Engineer: The target is a DUF1870 family protein from Mobiluncus mulieris: MTGAEFRLKRRTLGLSIEEFAERLKVNLRTVRRWENGEWEIPPNAIAFLDNLWQKNIEKANIVLDRLDSIATEQGKDPETVVLHTYRTRKGHYEADPGQTWSEHTSAIGIIAIALELYGYPFTVEYVENPELTREDEGEHPCGN

The starting binder is an antibody Fv: VH: EVKLQESGPSLVKPSQTLSLTCSVTGDSIDKGKWSWIRQFPGNRLEYMGFVRLFFFISYNPSLKSRISITRDTSKNQYYLDLNSVTTEDTAVYYCANDRAAYWGQGTTVTVSS VL: DIELTQSPATLSVTPGNSVSISCRASQSLDFGIQFIPLFWYQQKSHESPRLLIKYASKLESGIPSRFSGSGSGTDFTLSINSVETEDLAVYFCQQRLQLYQTFGGGTKLEIK

The predicted pose of the binder on its target:
Amino acid sequence: MTGAEFRLKRRTLGLSIEEFAERLKVNLRTVRRWENGEWEIPPNAIAFLDNLWQKNIEKANIVLDRLDSIATEQGKDPETVVLHTYRTRKGHYEADPGQTWSEHTSAIGIIAIALELYGYPFTVEYVENPELTREDEGEHPCGN
Amino acid sequence: EVKLQESGPSLVKPSQTLSLTCSVTGDSIDKGKWSWIRQFPGNRLEYMGFVRLFFFISYNPSLKSRISITRDTSKNQYYLDLNSVTTEDTAVYYCANDRAAYWGQGTTVTVSS
Amino acid sequence: DIELTQSPATLSVTPGNSVSISCRASQSLDFGIQFIPLFWYQQKSHESPRLLIKYASKLESGIPSRFSGSGSGTDFTLSINSVETEDLAVYFCQQRLQLYQTFGGGTKLEIK
């Protein structure tokens, strides 16, 4: 895996260098050197990134499998899929603290591309009601 | 009504390539996920792989060096090629539509000298 | 890879009684949404497998209502209420979470 490929996959998954470095317990400069081609990327870093990449492909396939099944049962194209994103970092963290807000948004984007490629219509909506979230937009909770 | 039918040789010699055809009627293979699954003596089922449009293809990791799944949409058929077979590849081979979980009736392939 | 362990391997039952078949996954099949990619199949002698249960709990069209599925996470159950003689078969679970899908080893249902 080249440094360019490593950077492309990390960015596609919505992970900053800082977030990625923290998960691998390495200095962020180490990740920069891998991506710039200055240092050889260790196998464990490649395996970690490829596992995250594969999981996103699996999510897309699961959604496609579900819609394929619905289309067959109904004998027609399914109704428009509603994909959900979060308006704020706080809103996402409360729902799923095991993934970052940017990582979640990127995962939804990957699914959206798959839906369009295979001809399934979709819309995107926020989970949070605008009226309920305006007063909460100040402060991020811990940890991103 | 969707029907899947496997066809190909029932006997293959070791080291040769096993080639099977799945003929599909009642649905188009342009949409959905189309699979090959085999069943060994003793009932164990093994998923071999699938194909979707746009080169979205996945293979069982244990087979990935030997397997190819392809399709011909003009004939509404998809194919299995398994290279370098051994007696351990003796099984009943099924084609399947995972979208509606339709299965063919299966074809028995024996790998023997 | 996700391994699926079925138990028991063989089950004997008197017609009219109820049975349960277990499928345990080596890792959680929950995807963070309400549909869990676990499926149940019935295979009678000399036949191809037939889909019974989709997404852990949804009965396939045309399958008798005495069949039901339940479970989440790693633990799943196929239940047959009031077993009939035509239910003599091998039953398999399957996960479709990963691109490499796997099956359980099967449970043979025998009639006493």
């Amino acid at each position: 895996m080249t440094g360019a490929e490593f950077r492309l996959k990390r960015r596609t998954l919505g992970l900053s260098i800082e977030e990625f470095a923290e998960r691998l317990k390495v200095n962020l400069r180490t990740v920069r050197r891998w991506e710039n081609g200055e240092w050889e990327i260790p196998p464990n870093a490649i395996a970690f990134l490829d596992n995250l990449w594969q999981k996103n492909i699996e999510k897309a396939n699961i959604v496609l499998d579900r819609l394929d099944s619905i289309a067959t049962e109904q004998g027609k194209d399914p109704e428009t899929v509603v994909l959900h994103t979060y308006r704020t970092r706080k809103g996402h963290y409360e729902a799923d603290p095991g993934q970052t807000w940017s990582e979640h948004t990127s995962a939804i984007g990957i699914i959206a591309i798959a839906l369009e490629l295979y001809g399934y219509p979709f819309t995107v909506e926020y989970v949070e009601n605008p009226e309920l979230t305006r007063e909460d937009e100040g402060e991020h909770p811990c940890g991103n | 009504e969707v029907k899947l039918q496997e066809s190909g040789p029932s006997l293959v010699k070791p080291s040769q390539t096993l080639s099977l055809t799945c003929s599909v009627t009642g649905d188009s293979i342009d949409k959905g996920k189309w699979s090959w699954i085999r069943q060994f003596p003793g009932n164990r089922l093994e998923y071999m792989g699938f194909v979707r449009l746009f080169f979205f293809i996945s293979y069982n990791p244990s087979l990935k060096s030997r397997i190819s799944i392809t399709r011909d949409t003009s004939k509404n058929q998809y194919y299995l090629d398994l290279n370098s077979v051994t007696t351990e590849d003796t099984a009943v081979y099924y084609c399947a539509n995972d979208r509606a979980a339709y299965w063919g009736q299966g074809t028995t392939v024996t790998v023997s000298s | 890879d996700i391994e699926l362990t079925q138990s028991p391997a063989t089950l004997s039952v008197t017609p009219g009684n109820s049975v349960s078949i277990s499928c345990r996954a080596s890792q959680s099949l929950d995807f963070g949404i309400q549909f869990i990619p676990l499926f149940w199949y019935q295979q009678k002698s000399h036949e191809s497998p037939r889909l019974l249960i989709k997404y852990a709990s949804k009965l396939e069209s045309g399958i008798p209502s005495r069949f039901s599925g339940s479970g989440s996470g790693t633990d799943f159950t196929l239940s047959i209420n009031s077993v009939e003689t035509e239910d003599l078969a091998v039953y398999f679970c399957q996960q479709r979470l990963q691109l490499y899908q796997t099956f359980g080893g099967g449970t043979k249902l025998e009639i006493k």

Where does it sit?

Analyst: Mainly along a helical stretch of the target from Gln54 to Glu73, and against nearby Leu117 and Tyr118. The site mixes hydrophobic side chains, such as Ile57, Ile62 and Leu64, with charged ones, such as Asp65, Arg66 and Asp68. H: and L: mark the binder's heavy and light chains, each numbered sequentially, and target residues have no prefix. All structures and binding effects here are computed, not measured.

Engineer: What happens with asparagine in place of H:Lys33?

Analyst: It is a far poorer predicted binder. The lysine, in CDR-H1, forms a salt bridge with Asp65, whereas the mutant cannot be placed reliably on the target. Asparagine is shorter and neutral, so the charge pair is probably an important anchor.

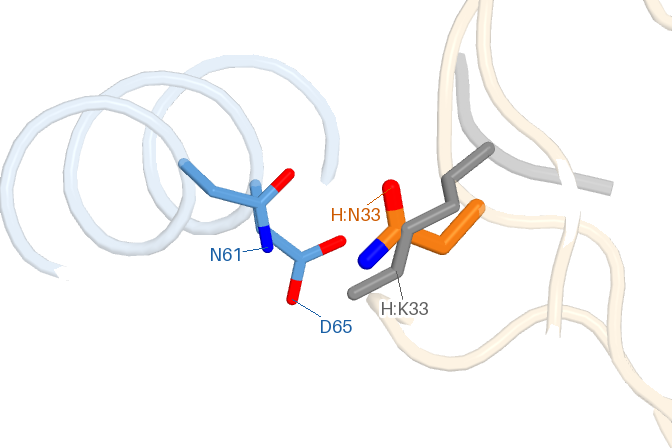
Asparagine in place of H:Lys33 near Asn61 and Asp65, with the old side chain gray, the new one orange and target residues blue. Each close-up shows one of several predicted models, with close polar atoms joined by dashes; the text goes by what most predictions agree on, which may be fewer bonds.

Engineer: And threonine in place of H:Arg99?

Analyst: That comes out ahead in the prediction and becomes the best design so far. In CDR-H3, the arginine lies against Asp68 and hydrogen-bonds to Thr72. Threonine instead rests on Asp65 and makes a backbone hydrogen bond to Ser69. CDR-L1 also shifts: L:Phe31 moves from Ile62 to Lys55, and L:Ile33 takes up Ile62. A compact residue may seat the loop better against the helix.

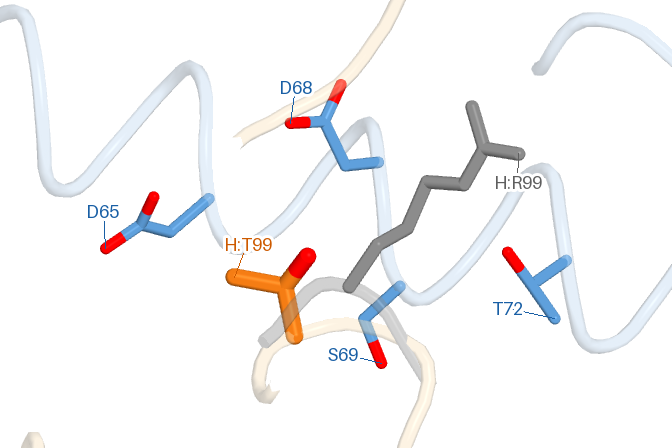
Threonine in place of H:Arg99, with Asp65, Asp68, Ser69 and Thr72.

Engineer: The next trial combines methionine in place of H:Phe54, glycine in place of H:Phe56, leucine in place of H:Tyr102 and tyrosine in place of L:Phe35. How does it fare?

Analyst: The set is predicted to be severely damaging, and no dependable binding arrangement emerges. Beforehand, H:Phe54 covers Leu117 and Tyr118, H:Phe56 covers Ile57 and Asn61, L:Phe35 meets Ile62 and Arg66, and H:Tyr102 only grazes Thr72. Removing both CDR-H2 rings could cost much hydrophobic packing, but no mutation can be blamed individually.

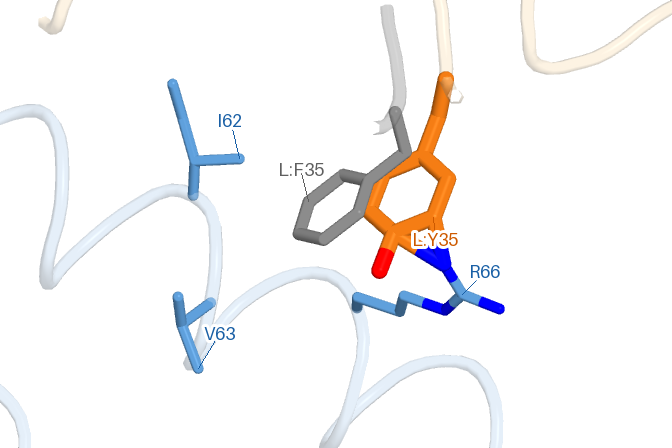
Tyrosine in place of L:Phe35, with Ile62, Val63 and Arg66.

Engineer: What about threonine in place of H:Leu53, proline in place of H:Phe54 and isoleucine in place of H:Ala100?

Analyst: Together they come out behind in the prediction. Position 53 loses its backbone hydrogen bond to Tyr118, and proline keeps Tyr118 but gives up Leu117. Isoleucine meets Thr72 as alanine does. Among other shifts, H:Phe55 gains Tyr118 and H:Phe56 loses Asn61. Proline's constrained backbone may reshape CDR-H2, though this trial does not isolate it.

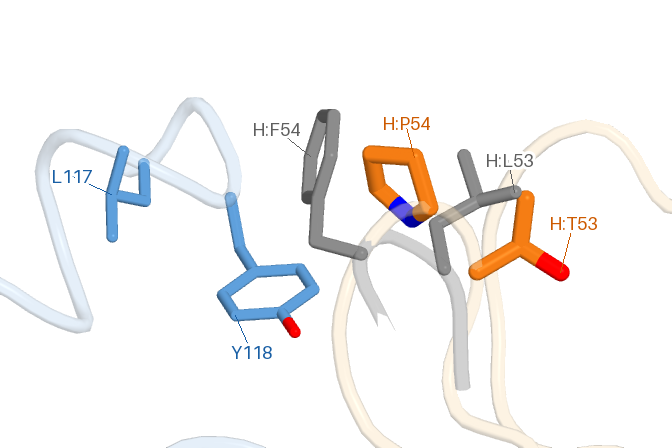
Proline in place of H:Phe54 and threonine in place of H:Leu53, with Leu117 and Tyr118.

Engineer: Suppose the only mutation is leucine in place of H:Phe56.

Analyst: The result is a poorer predicted binder. Phenylalanine sits against Ile57 and Asn61, while leucine merely brushes Ile57 and Tyr118. The likely cost is leaving this patch less covered, with no neighbor stepping in.

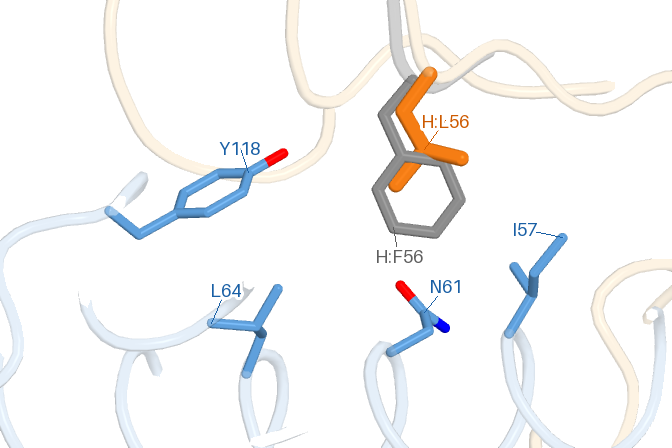
Leucine in place of H:Phe56, with Ile57, Asn61, Leu64 and Tyr118.

Engineer: How does glycine in place of L:Tyr55 do?

Analyst: It is predicted to be damaging. This CDR-L2 tyrosine lies along Arg66 and hydrogen-bonds to its backbone. Glycine holds no lasting contact, and H:Phe56 gaining Tyr118 apparently does not compensate. Tyrosine probably suits the spot by offering both a flat ring and a hydroxyl.

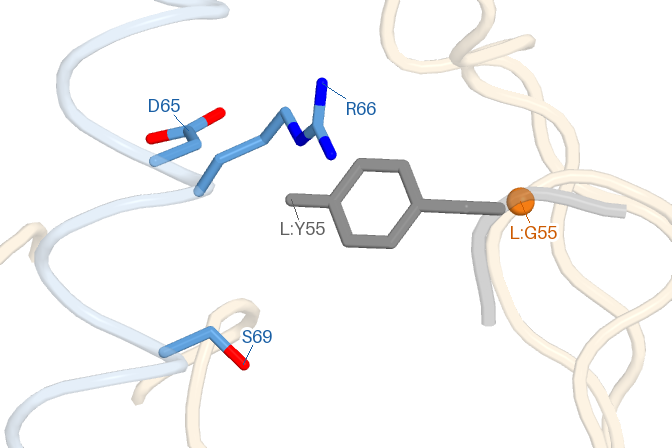
Glycine in place of L:Tyr55, with Asp65, Arg66 and Ser69.

Engineer: And methionine in place of L:Leu97?

Analyst: The prediction is essentially unchanged, so leucine stays. Either side chain only skims Glu58 and Ile62 from CDR-L3, as might be expected of similarly sized hydrophobic residues. L:Phe31 regains Ile62 without evident benefit.

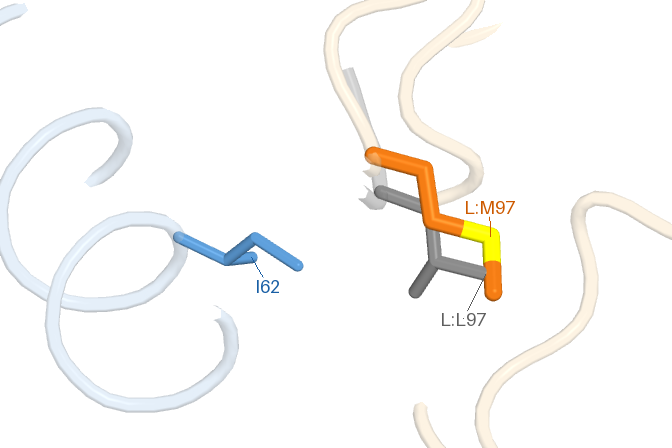
Methionine in place of L:Leu97, with Ile62.

Engineer: What does alanine in place of L:Tyr55 give?

Analyst: A much poorer predicted binder. Like glycine, alanine loses the packing and hydrogen bond at Arg66. Here H:Thr99 also loses its bond to Ser69, H:Ala100 leaves Thr72, and L:Phe31 leaves Lys55. That wider loosening may explain the larger penalty, and both trials suggest that the tyrosine is an anchor.

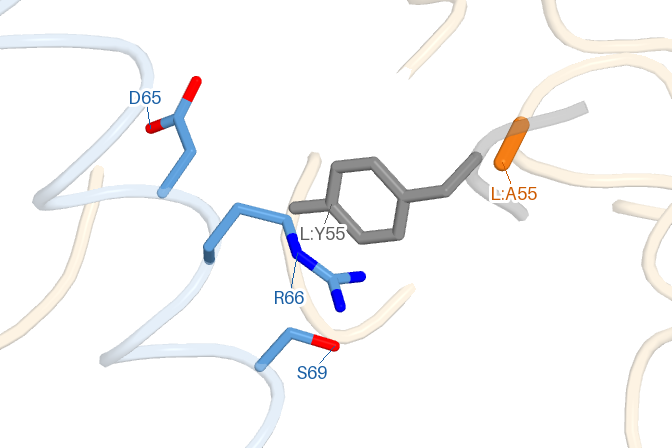
Alanine in place of L:Tyr55, with Asp65, Arg66 and Ser69.

Engineer: Now take tryptophan in place of H:Phe56, tyrosine in place of L:Ile33 and glutamate in place of L:Lys58.

Analyst: This combination is predicted to be advantageous, and all three carry forward in the best design so far. Tryptophan keeps Ile57 and Asn61 and extends over Ala60, Leu64 and Tyr118. Tyrosine trades Ile62 for Val63 and Asn144, while L:Phe31 returns from Lys55 to Ile62. Glutamate replaces the lysine's salt bridge to Glu73 with one to Arg66. Broader packing and the new charge pair are both plausible contributors, but their shares are unknown.

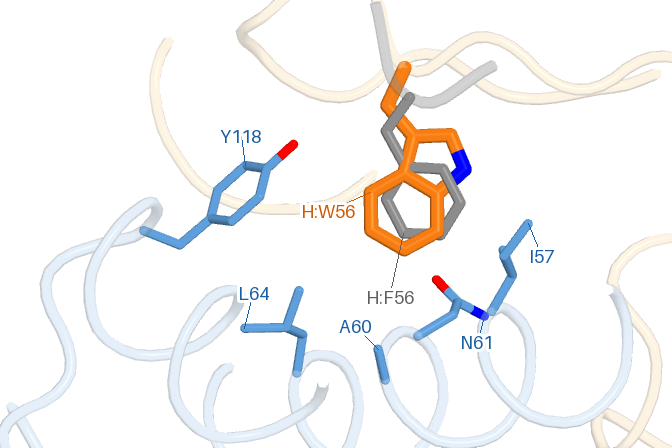
Tryptophan in place of H:Phe56, with Ile57, Ala60, Asn61, Leu64 and Tyr118.

Engineer: What about threonine in place of L:Glu60?

Analyst: It is predicted to be tolerated, with no real gain, and is not kept. The CDR-L2 glutamate sits near the similarly charged Glu73, whereas threonine has no stable partner. Any repulsion relieved is presumably weak.

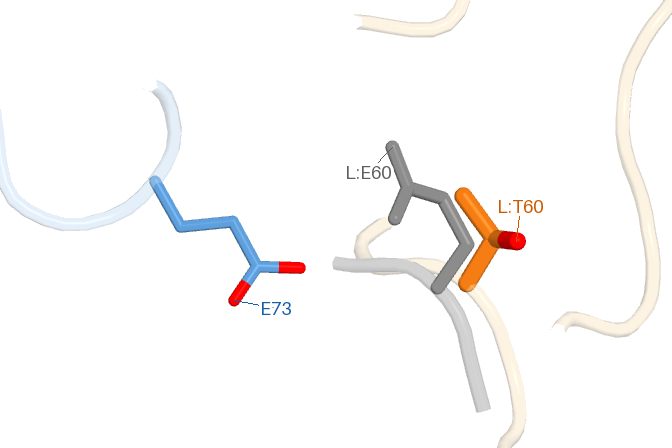
Threonine in place of L:Glu60, with Glu73.

Engineer: How about histidine in place of L:Tyr33, tyrosine in place of L:Phe35 and serine in place of L:Leu99?

Analyst: That design falls behind in the prediction. Histidine lets go of Val63 and Asn144, and the new tyrosine keeps Arg66 but loses Ile62. L:Leu99 lies against Glu58 and Asn61, with a backbone hydrogen bond to Glu58, which serine hardly reaches. Although L:Phe31 gains Lys59, thinner packing across the light chain is the likely combined cause.

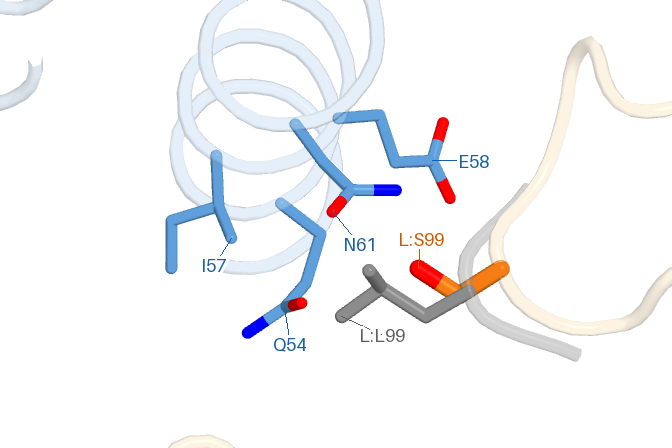
Serine in place of L:Leu99, with Gln54, Ile57, Glu58 and Asn61.

Engineer: Consider arginine in place of H:Gly32, aspartate in place of H:Trp56, isoleucine in place of L:Phe35 and tyrosine in place of L:Leu97.

Analyst: This is a better predicted binder, and it becomes the best design so far with all four mutations. Where glycine scarcely meets Asp68, arginine lies against it, forms a salt bridge with it and hydrogen-bonds to Thr72. Aspartate abandons the tryptophan's contacts, but neighboring H:Phe55 moves onto Ile57 and Leu64. Similarly, isoleucine keeps only Arg66, while L:Tyr97 settles onto the Ile62 that leucine just skims. L:Phe31 gains Lys59, H:Lys31 loses its salt bridge to Asp77, and H:Ala100 leaves Thr72. The new charge pair and the handovers between rings may outweigh the losses, though no mutation earns the credit alone.

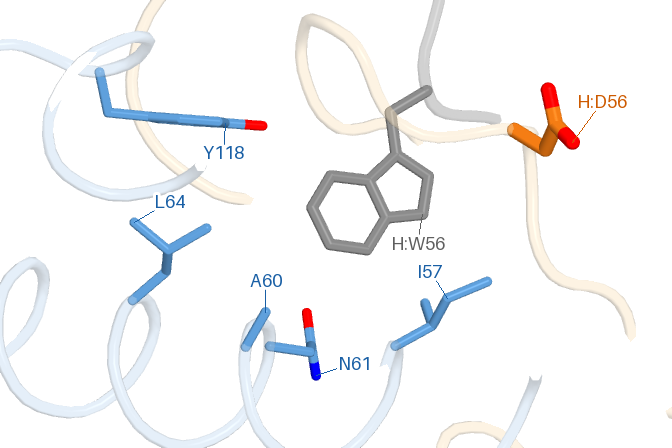
Aspartate in place of H:Trp56, with Ile57, Ala60, Asn61, Leu64 and Tyr118.

Engineer: And glutamate in place of L:Gly32?

Analyst: It comes out level in the prediction, so glycine remains. Neither residue engages the target consistently from this CDR-L1 position. H:Arg32 adds a hydrogen bond to the backbone of Asp68, to no clear effect.

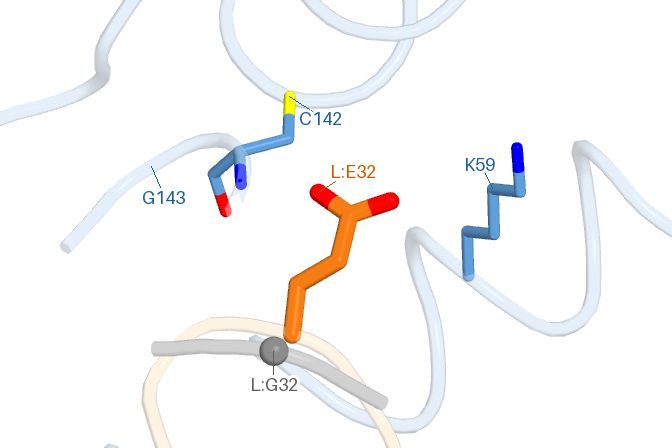
Glutamate in place of L:Gly32, with Lys59, Cys142 and Gly143.

Engineer: What follows from glycine in place of L:Arg96?

Analyst: Predicted binding stays about the same, and the mutation is not adopted. The CDR-L3 arginine only grazes Ile62, and glycine grazes Ile62 and Asp65, while L:Tyr55 gains Ser69. The long side chain seems to contribute little at the interface.

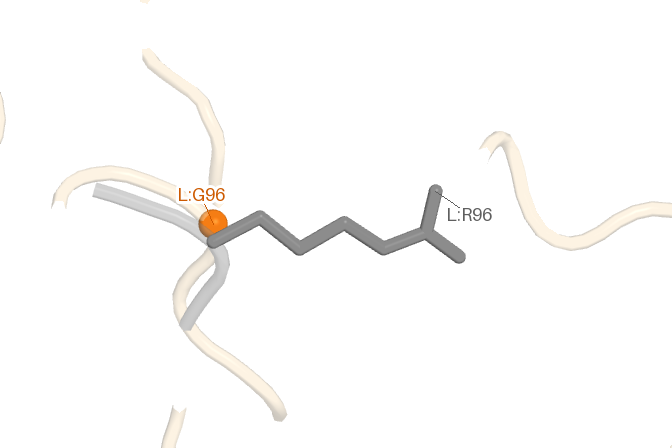
Glycine in place of L:Arg96, with no target residue near enough to be drawn.

Engineer: And asparagine in place of H:Asp30, tryptophan in place of H:Asp56 and glutamate in place of L:Gly32?

Analyst: The trio is predicted to be neutral and is not carried forward. Position 30 stays clear of the target, and glutamate just brushes His104 and Ile108. Tryptophan again covers Ile57, Asn61, Leu64 and Tyr118, but H:Phe55 withdraws from Ile57 and Leu64. The rings appear to be alternative ways of covering one patch.

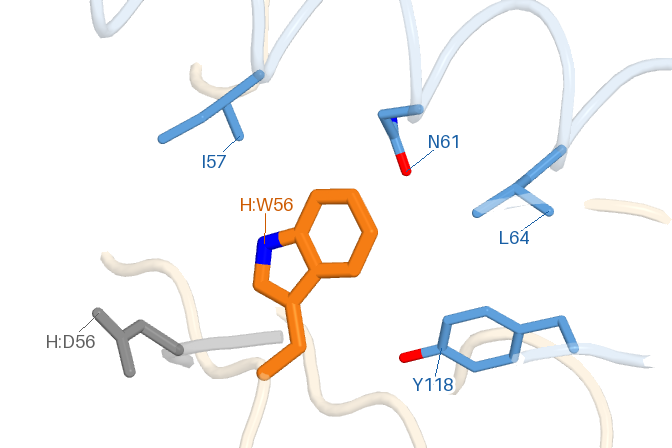
Tryptophan in place of H:Asp56, with Ile57, Asn61, Leu64 and Tyr118.

Engineer: Which design is best overall?

Analyst: The one carrying H:Arg32, H:Asp56, H:Thr99, L:Tyr33, L:Ile35, L:Glu58 and L:Tyr97. It is a far better predicted binder than the start, and its modelled interface is confident. Its sequence is: VH: EVKLQESGPSLVKPSQTLSLTCSVTGDSIDKRKWSWIRQFPGNRLEYMGFVRLFFDISYNPSLKSRISITRDTSKNQYYLDLNSVTTEDTAVYYCANDTAAYWGQGTTVTVSS VL: DIELTQSPATLSVTPGNSVSISCRASQSLDFGYQIIPLFWYQQKSHESPRLLIKYASELESGIPSRFSGSGSGTDFTLSINSVETEDLAVYFCQQRYQLYQTFGGGTKLEIK

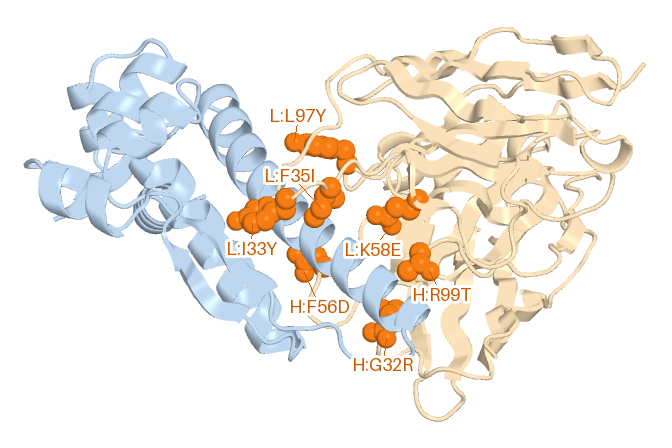
The whole final complex, with the target pale blue, the binder pale orange and side chains that differ from the start as orange spheres.

Engineer: So what does this target want from a binder?

Analyst: The predictions favor positive side chains facing Asp65 and Asp68, supplied by H:Arg32, H:Lys33 and H:Arg52, with compact H:Thr99 alongside. Arg66 takes the ring and hydroxyl of L:Tyr55 and the negative charge of L:Glu58, while L:Lys54 pairs with Glu73. Single mutations support H:Lys33, L:Tyr55 and H:Thr99 most directly; the others rest on modelled contacts and combined trials.

They also favor aromatic cover: H:Phe54 on Leu117 and Tyr118, a ring from H:55 or H:56 over Ile57 and Leu64, and L:Phe31 and L:Tyr97 on Ile62. L:Tyr33 reaches Leu83 and the backbone of His84, and L:Leu99 supplies hydrophobic bulk against Glu58 and Asn61.

They argue against giving up the H:Lys33 charge pair, cutting back L:Tyr55, or removing a ring from a hydrophobic patch unless another takes over.